Interviewer: The target is a riboflavin biosynthesis protein from Eubacteriales, and the binder is a small designed protein. Here are the two sequences.
Target: MQVIFNNANSHRLNEPVAVALGTFDGLHKGHQALIHCLNEIKYRYKCSAMVYTFERHPLNFLLPDNPPPQIMNLNKKILEFHRLGVDLLVLNNFDENFARTTPRDFVDKLLLYKYDIRYVVVGYNYRFGYKAEGDVQLLQKIGSERGFSVIVLPPYKVNGEVVSSSLIRTLIQKGQVFKAARLLGRYYSISGKVVSGAGRGKKLGYPTANLDIGSKNVVIPRFGVYLTKWETGGKRLWGVTNVGTNPTFNEKGIHIETHFWDFHGELYGHRMRIDFVKYIRDEIRFASVHELTDQLERDVHTAKNLVYNVCKV
Starting binder: MKEKKEKFEELFFEFKQIFFELEEILDKLYEKYRDDEEGRRLYINGIDFLMKIVEIFEERFEEFYQ

A model of the two together, with the target as the first chain:
Amino acid sequence: MQVIFNNANSHRLNEPVAVALGTFDGLHKGHQALIHCLNEIKYRYKCSAMVYTFERHPLNFLLPDNPPPQIMNLNKKILEFHRLGVDLLVLNNFDENFARTTPRDFVDKLLLYKYDIRYVVVGYNYRFGYKAEGDVQLLQKIGSERGFSVIVLPPYKVNGEVVSSSLIRTLIQKGQVFKAARLLGRYYSISGKVVSGAGRGKKLGYPTANLDIGSKNVVIPRFGVYLTKWETGGKRLWGVTNVGTNPTFNEKGIHIETHFWDFHGELYGHRMRIDFVKYIRDEIRFASVHELTDQLERDVHTAKNLVYNVCKV
Amino acid sequence: MKEKKEKFEELFFEFKQIFFELEEILDKLYEKYRDDEEGRRLYINGIDFLMKIVEIFEERFEEFYQ
């Protein structure tokens, strides 16, 4: 796959392309349907599969005081497009100049001037150009005038619900990570480096790994205890993970601490990606070490029962 | 046969750790230098290298995320 920033190609690329347009925020099942449609066109009409998107969500520019937390980082997004068979990925910075581009100038100057576009694939709710004045109907009209075909996908639904990045964020933030995974087509994950924790779980016979996520603006699941997993060199480790607050040295004060019940080794200094499988309970403030230990034992027992039910798929 | 498979998976785990450290370095490079033309070029070269690494492992591509 070739990656281009901000149309930095010095001349027009002459290979015929089918292009998918959108933000692809989280690469959820709805986005995967767009890419599958793109690949069908690629094989049927012997053109390259192109994605035209942004390096960061446009709301980072439009809402700088409250940007949406990331479902998926840029590296993962690029690697996933590569895995999905995309041949050309164009990543744009959504800045003032891009925001002021008219719908027709977007098509003529940013797309057709740089690429030999034969097909355009978009979702039903696609908007483009200055103040989102361009819609699917205008895109179809321009396509008729300029000689490219527009394919519009209907809303993608899972169990009667329309899949969207906003719904997925809301579900994760409410602790509904299992439902979010059905809409994503994968479990929501948080990555970090294992660092020293408070050591409380280790002192109680439940060694834990604390994940340092730094200052990353990722979607934080509802505070509580979760069934989680980590894939390690062909093994799947199951655990219980606490998401909560730690007001010490973390800029966001987020505490992510996991215990893998079948692991008996050193995790310190390793990087891991924790998959959030299912919510178990809210946080509890304990009056004694005995209450804490009893609850941890119950959490592991509950989590083990949940693993059995999840693996029945 | 079991010992050979376990040693292979240990080496594969170590390789995944190196891959994730390189991914973290690329995240830092992008965040710090995304507005610099040379920084963007270095990021593209780094991500292209990651794409080539995952191609080596074909069917095990998803294991690079876990």
């Amino acid at each position: 796959m070739q990656v281009i920033f901000n149309n930095a190609n010095s001349h027009r690329l002459n290979e015929p392309v089918a292009v998918a347009l959108g933000t692809f925020d989280g690469l959820h099942k709805g986005h995967q349907a767009l890419i599958h449609c793109l690949n069908e066109i690629k094989y049927r009409y012997k053109c390259s599969a192109m994605v035209y998107t942004f390096e960061r969500h446009p709301l980072n520019f439009l809402l700088p005081d409250n940007p949406p937390p990331q479902i998926m980082n840029l590296n993962k997004k690029i690697l996933e497009f590569h895995r999905l068979g995309v041949d050309l990925l164009v990543l744009n910075n959504f800045d003032e100049n891009f925001a002021r581009t008219t719908p027709r100038d977007f098509v003529d100057k940013l797309l057709l001037y740089k690429y030999d576009i034969r097909y355009v694939v978009v979702g039903y709710n696609y908007r483009f150009g200055y103040k989102a004045e361009g819609d699917v109907q205008l895109l179809q009209k321009i396509g008729s005038e300029r000689g490219f075909s527009v394919i519009v996908l209907p809303p993608y639904k899972v169990n009667g619900e329309v899949v969207s990045s906003s719904l997925i964020r809301t579900l994760i933030q409410k602790g509904q990570v299992f439902k979010a995974a059905r809409l994503l087509g994968r479990y929501y994950s948080i990555s970090g480096k294992v660092v020293s924790g408070a050591g409380r779980g280790k002192k109680l016979g439940y060694p834990t790994a604390n994940l340092d996520i730094g200052s990353k603006n990722v979607v934080i699941p509802r505070f509580g205890v979760y069934l989680t997993k980590w894939e390690t060199g062909g093994k799947r480790l199951w655990g219980v993970t606490n998401v909560g607050t730690n007001p010490t040295f973390n800029e966001k004060g987020i505490h992510i601490e996991t215990h893998f019940w079948d692991f008996h080794g050193e995790l310190y200094g390793h990087r891991m990606r924790i998959d959030f499988v299912k919510y178990i309970r809210d946080e509890i403030r304990f009056a004694s070490v005995h209450e804490l230990t009893d609850q941890l034992e119950r959490d592991v027992h509950t989590a083990k029962n949940l693993v059995y039910n999840v693996c029945k798929v | 046969m079991k010992e050979k498979k376990e040693k292979f998976e240990e080496l594969f785990f170590e390789f995944k750790q190196i891959f994730f450290e390189l991914e973290e370095i690329l995240d830092k490079l992008y965040e710090k230098y995304r507005d610099d033309e040379e920084g963007r070029r270095l990021y593209i070269n780094g991500i292209d290298f990651l794409m080539k690494i995952v191609e080596i492992f074909e069917e095990r591509f998803e294991e690079f995320y876990q």
How does the starting design sit?

Designer: Everything here, the structures and the effects on binding alike, is calculated by a model, and no experiment has tested it. In that model, two binder helices and a short tail lie against the target. On helix 1, Phe13, Gln17 and Phe20 face the target's strands around Trp230, His270 and Arg271, with Glu21 and Glu24 also beside Arg271. Further along, Tyr30 joins helix 2's Tyr43, Ile44 and Ile47 over a greasier patch: the target's Phe5, Leu74 and Ile78. Near the end of the binder, Phe61 and Tyr65 reach the target's Arg83 and Leu79. This design is the first baseline.

Interviewer: Take Glu24→Tyr/Asp48→Leu. What do the old residues do?

Designer: Glu24 forms salt bridges with the target's Lys216 and Arg271, while Asp48 only grazes Met1. The variant is predicted to be harmless, with binding about level, so the baseline stays. Tyr24 gives up the salt bridges but still packs against Arg271, and Leu48 does no more than Asp48 did. Perhaps an aromatic ring beside Arg271 makes up for the lost charge.

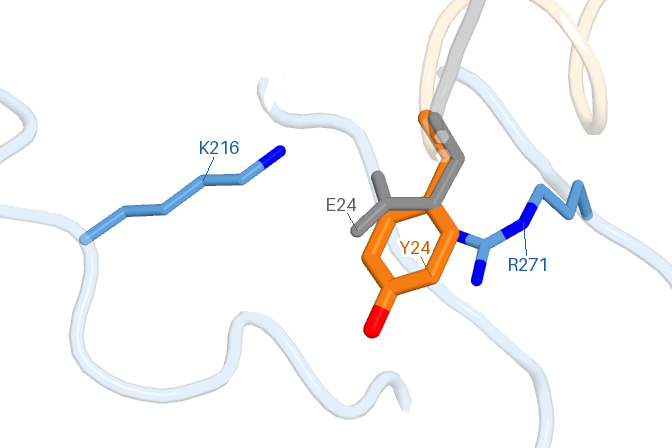
Close-up of Glu24→Tyr near the target's Lys216 and Arg271, with the old side chain gray, the new one orange and the target's residues blue. In every panel, a dashed line is a polar contact in that particular model; some don't hold up in repeat predictions, and the text doesn't count them.

Interviewer: And Gln17→Thr/Tyr43→Met?

Designer: Gln17 packs on the target's His270 and Arg271 and hydrogen-bonds to Arg271's backbone. Tyr43 lies against Phe5, Leu74, Asn75 and Ile78, with a hydrogen bond to Asn75. This variant is predicted to impair binding severely, and the baseline is kept. The model finds no placement it trusts, so there are no new contacts to read. One likely factor is that threonine is shorter than glutamine and methionine lacks tyrosine's hydroxyl, but the two changes can't be separated.

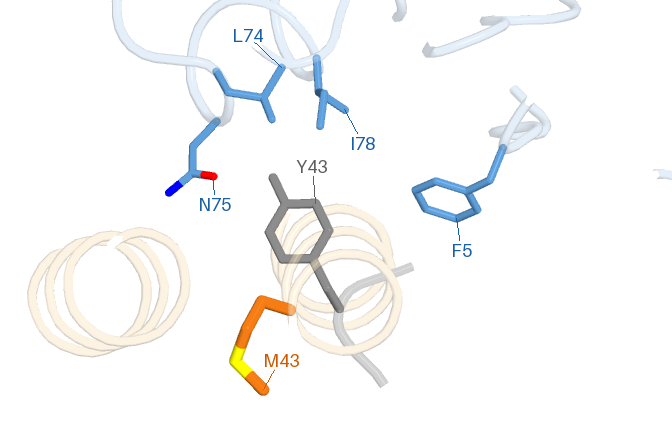
Close-up of Tyr43→Met, with the target's Phe5, Leu74, Asn75 and Ile78.

Interviewer: What about Glu21→Asn/Phe61→Leu?

Designer: Glu21 rests on the target's Arg271, and Phe61 on Arg83. Swapping both is expected to be tolerated: the prediction hardly moves, and the baseline remains. Yet contacts do thin out. Asn21 only brushes Arg271, Leu61 has no lasting partner, and Lys16 loses its hydrogen bond to the backbone of Glu231. These contacts may simply contribute little in this design.

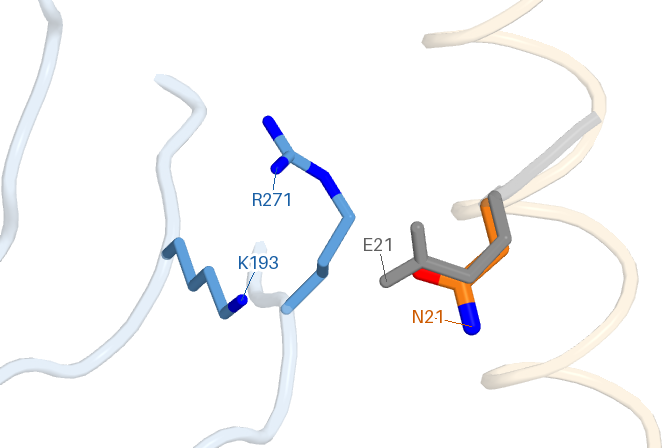
Close-up of Glu21→Asn, with the target's Lys193 and Arg271.

Interviewer: Then Phe20→Val/Leu50→Lys.

Designer: Phe20 packs on the target's Arg271, and Leu50 sits at the fringe of Leu79. The variant is predicted to be very damaging, so neither change is kept. Again the model offers no dependable pose. Valine is much smaller than phenylalanine, and lysine puts a charge where a greasy side chain was. Either could plausibly hurt, and the pair doesn't say which does.

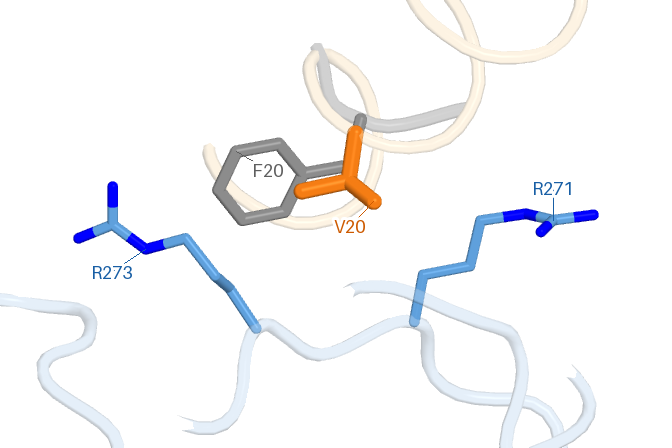
Close-up of Phe20→Val, with the target's Arg271 and Arg273.

Interviewer: Now Lys16→Arg/Tyr43→Trp. Tyr43 comes up again here.

Designer: It does, with the same neighbors: the target's Phe5, Leu74, Asn75 and Ile78. Lys16 hydrogen-bonds to the backbone of Glu231. The variant is expected to be a weaker binder, and the baseline holds. Arg16 keeps that hydrogen bond. Trp43 keeps its bond to Asn75 and most of its packing, but Tyr30 no longer packs on Phe5 and Glu23 loses its backbone hydrogen bond to Asn75. Tryptophan's extra bulk may disturb its surroundings, though that is only an inference.

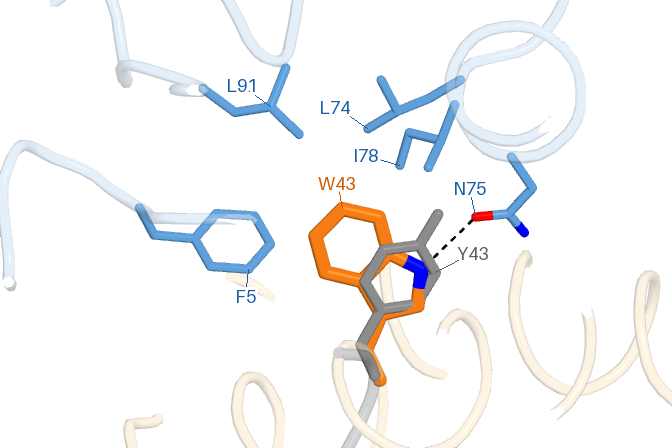
Close-up of Tyr43→Trp, with the target's Phe5, Leu74, Asn75, Ile78 and Leu91.

Interviewer: How about Tyr30→Ile/Ile47→Ser?

Designer: Tyr30 packs on the target's Phe5, Glu55 and Leu74 and hydrogen-bonds to Glu55. Ile47 covers Asn75 and Ile78. Together the changes are predicted to impair binding, and they are dropped. Ile30 still touches Phe5 and Glu55 but cannot replace the hydrogen bond, and Ser47 just skims Ile78. The binder's Arg34 gains a salt bridge with the target's Glu55, which evidently isn't enough. A small polar serine probably suits this greasy spot poorly.

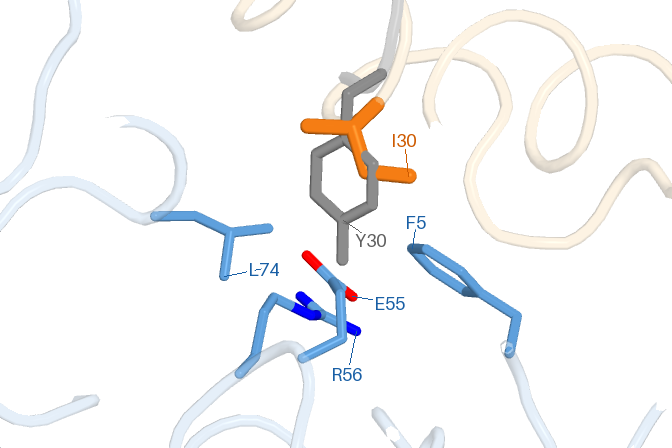
Close-up of Tyr30→Ile, with the target's Phe5, Glu55, Arg56 and Leu74.

Interviewer: Lys16→Arg returns, this time with Arg34→Gln. What is at stake?

Designer: Lys16 has its hydrogen bond to Glu231's backbone. Arg34 packs on the target's Arg56, although the two carry like charges. Relieving that repulsion sounds attractive, but the variant is predicted to be harmful, and the baseline stands. Arg16 now hydrogen-bonds to Thr232 instead, while Gln34 makes only slight contact with Glu55 and Arg56. Asp27 gains a salt bridge with Lys216 just as Glu24 loses one. The contacts don't clearly account for the decline.

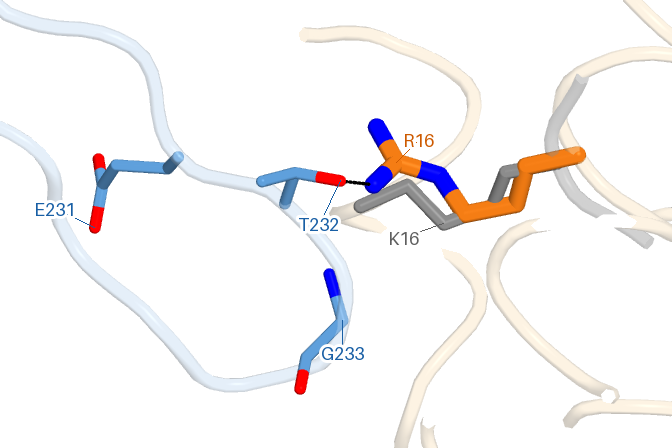
Close-up of Lys16→Arg, with the target's Glu231, Thr232 and Gly233.

Interviewer: Position 16 once more: Lys16→Gln/Glu55→Asp.

Designer: Lys16 is bonded as before, and the binder's own Glu55 packs on and hydrogen-bonds to the target's His82. This variant is predicted to improve binding clearly, so both changes are carried forward and it becomes the baseline. Gln16 keeps the hydrogen bond to Glu231's backbone, adds one to Thr232 and packs there too. Asp55 preserves the contacts with His82. An uncharged polar side chain may suit position 16, but the credit belongs to the pair.

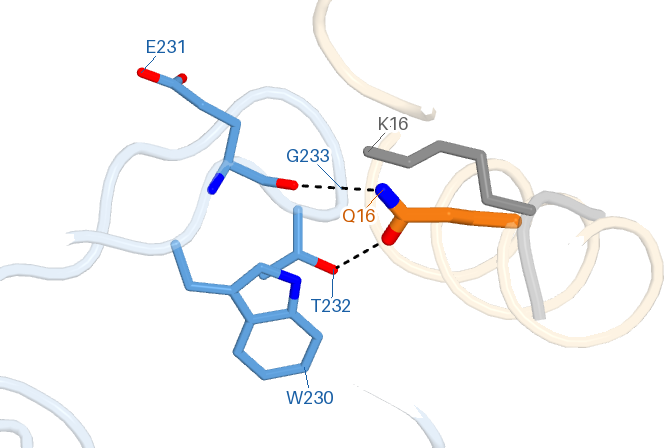
Close-up of Lys16→Gln, with the target's Trp230, Glu231, Thr232 and Gly233.

Interviewer: On that new baseline, what does Ile47→Met/Tyr65→Asn do?

Designer: Ile47 now packs on the target's Leu79 as well as Asn75 and Ile78, and Tyr65 rests on Lys76 and Leu79. The variant is predicted to boost binding by a clear margin. Both changes are kept, giving another baseline. Met47 holds all of Ile47's contacts, and Asn65 gives up packing for a hydrogen bond from its backbone to Arg273. Nearby, Ile44 reaches Val3 and Met51 reaches Ile78. Gln16 does lose its bond to Glu231's backbone. Methionine is greasy and flexible, which may suit this patch, but neither change is tested alone.

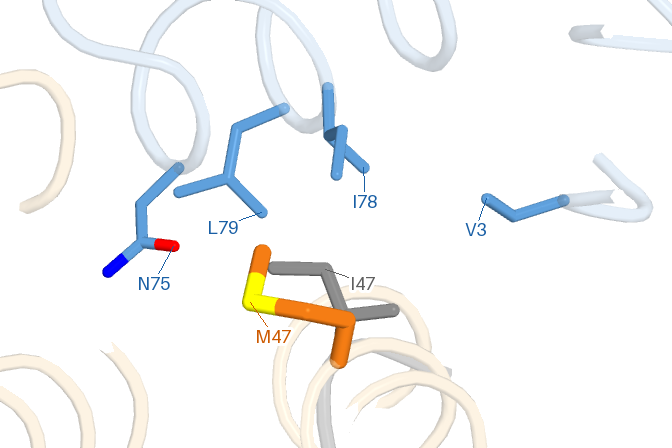
Close-up of Ile47→Met, with the target's Val3, Asn75, Ile78 and Leu79.

Interviewer: Next, two acids are shortened: Glu23→Asp/Glu24→Asp.

Designer: Glu23 packs on the target's Asn75 and hydrogen-bonds to it through its backbone. Glu24 has its salt bridges with Lys216 and Arg271. Binding is predicted to stay about the same, so the changes are harmless but not adopted. Asp23 keeps the backbone bond, and Asp24 keeps both salt bridges. The likely reason is that the negative charge survives in each case.

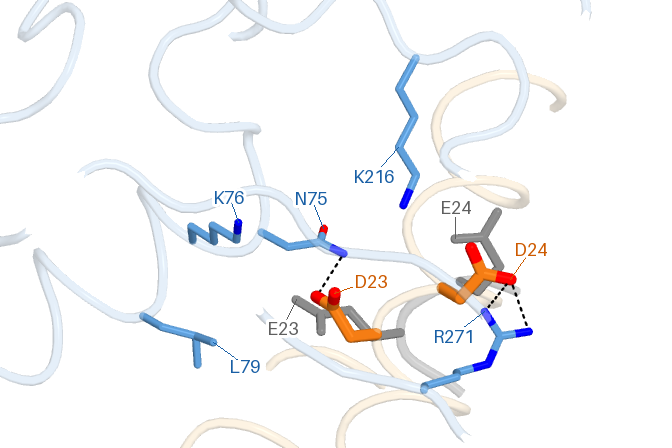
Close-up of Glu23→Asp/Glu24→Asp, with the target's Asn75, Lys76, Leu79, Lys216 and Arg271.

Interviewer: And Met47→Trp/Leu50→Pro?

Designer: Met47 packs on the target's Asn75, Ile78 and Leu79, with Leu50 at the edge of Leu79. The variant is expected to be a far weaker binder, and the baseline stays. Trp47 touches the same residues, but the whole pose shifts, and both Tyr30 and Tyr43 come away from Phe5. Proline tends to disrupt helices, and position 50 lies within one, so it is a reasonable suspect. The tryptophan can't be cleared, though.

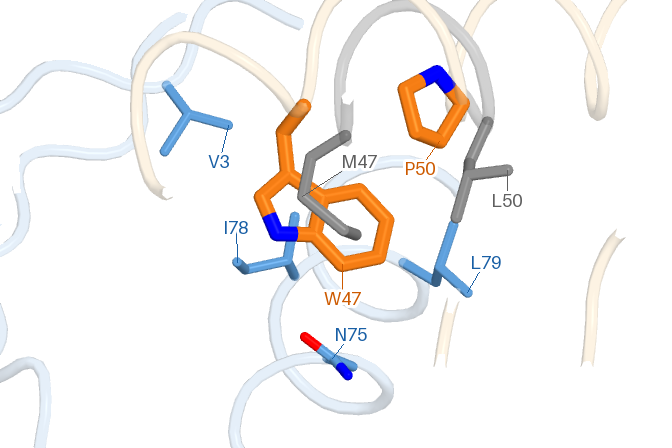
Close-up of Met47→Trp/Leu50→Pro, with the target's Val3, Asn75, Ile78 and Leu79.

Interviewer: Glu9→Tyr/Tyr30→Phe removes just a hydroxyl at position 30. Does that matter?

Designer: Tyr30 uses it to hydrogen-bond to the target's Glu55 while packing on Phe5, Glu55 and Leu74. Glu9 packs on Gly233. The pair is predicted to diminish binding, so the baseline remains. Phe30 retains the packing without the hydrogen bond. Tyr9 spreads over Gly233, Gly234 and Lys235, while Glu63 loses its contacts with Thr232 and Gly233. The missing hydroxyl may cost something, but so may the bulk at position 9.

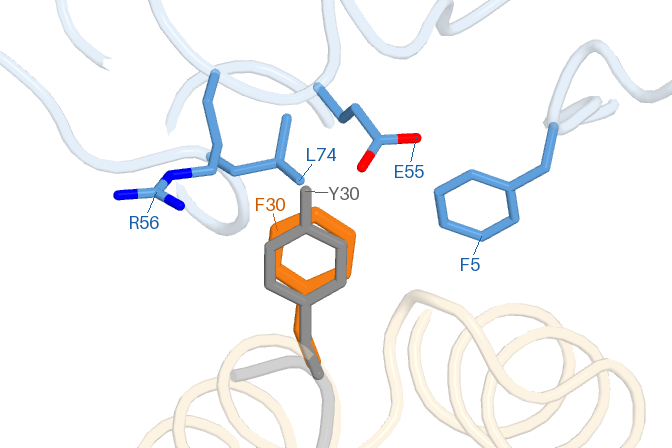
Close-up of Tyr30→Phe, with the target's Phe5, Glu55, Arg56 and Leu74.

Interviewer: What of Phe13→Ile/Glu63→Arg?

Designer: Phe13 packs on the target's Trp230 and His270. Glu63 packs on Thr232 and hydrogen-bonds to the backbones of Gly233 and Gly234. The changes are predicted to be damaging, and neither is kept. Ile13 merely grazes Thr232 and Gly233, and Arg63 finds no stable contact. Isoleucine lacks the aromatic ring that lay against Trp230, and arginine reverses the charge at position 63. Both may contribute.

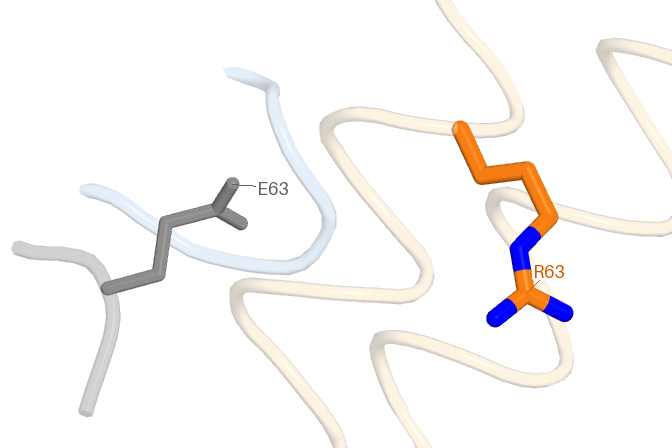
Close-up of Glu63→Arg, with the old binder laid onto the new pose and no target residue close enough to be drawn.

Interviewer: Phe13→Tyr/Gln17→Ala keeps a ring at position 13. Is that enough?

Designer: The old Phe13 has the same partners, and Gln17 packs on His270 and Arg271 with its hydrogen bond to Arg271's backbone. The variant is predicted to impair binding, leaving the baseline unchanged. Tyr13 has only faint contact with Thr232, Gly233 and His270, and Ala17 touches nothing steadily. Alanine is too small and nonpolar to do glutamine's job, which may explain part of the loss.

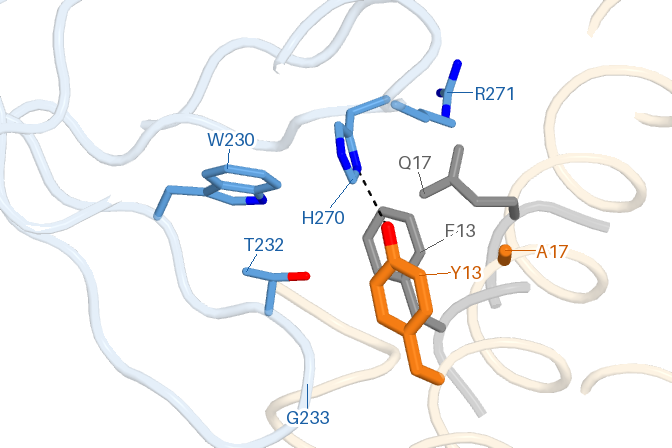
Close-up of Phe13→Tyr/Gln17→Ala, with the target's Trp230, Thr232, Gly233, His270 and Arg271.

Interviewer: So which design comes out on top?

Designer: The baseline carrying Lys16→Gln, Glu55→Asp, Ile47→Met and Tyr65→Asn. It is predicted to bind far better than the starting design.
Best design: MKEKKEKFEELFFEFQQIFFELEEILDKLYEKYRDDEEGRRLYINGMDFLMKIVDIFEERFEEFNQ

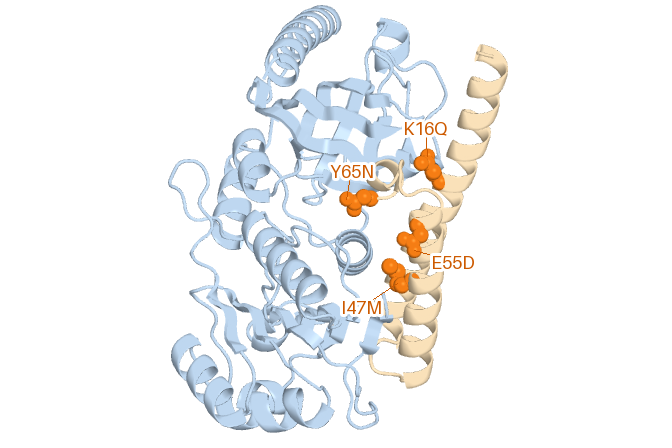
The whole complex, with the target in pale blue, the binder in pale orange and the side chains that differ from the start as orange spheres.

Interviewer: What does this target want from a binder?

Designer: The predictions favor a greasy, well-fitted surface over the target's Phe5, Leu74, Ile78 and Leu79. Tyrosine does best of the residues tried at positions 30 and 43, where it combines packing with a hydrogen bond. Position 47 seems to want a flexible, greasy side chain such as methionine, and serine or tryptophan there appears only in weaker variants.

Against the strands, they favor phenylalanine at positions 13 and 20 and glutamine at 17, which both packs and hydrogen-bonds. Glutamine also looks preferable to lysine or arginine at 16. Glutamate at 63 is worth keeping for its hydrogen bonds to the target's glycines. Beside Arg271 there is more freedom: position 24 accepts glutamate, aspartate or tyrosine, and position 21 accepts asparagine.

What to avoid is shrinking the side chains at 17 and 20, or putting lysine or proline at 50. Since every variant pairs two changes, these are leanings for each position, not proof.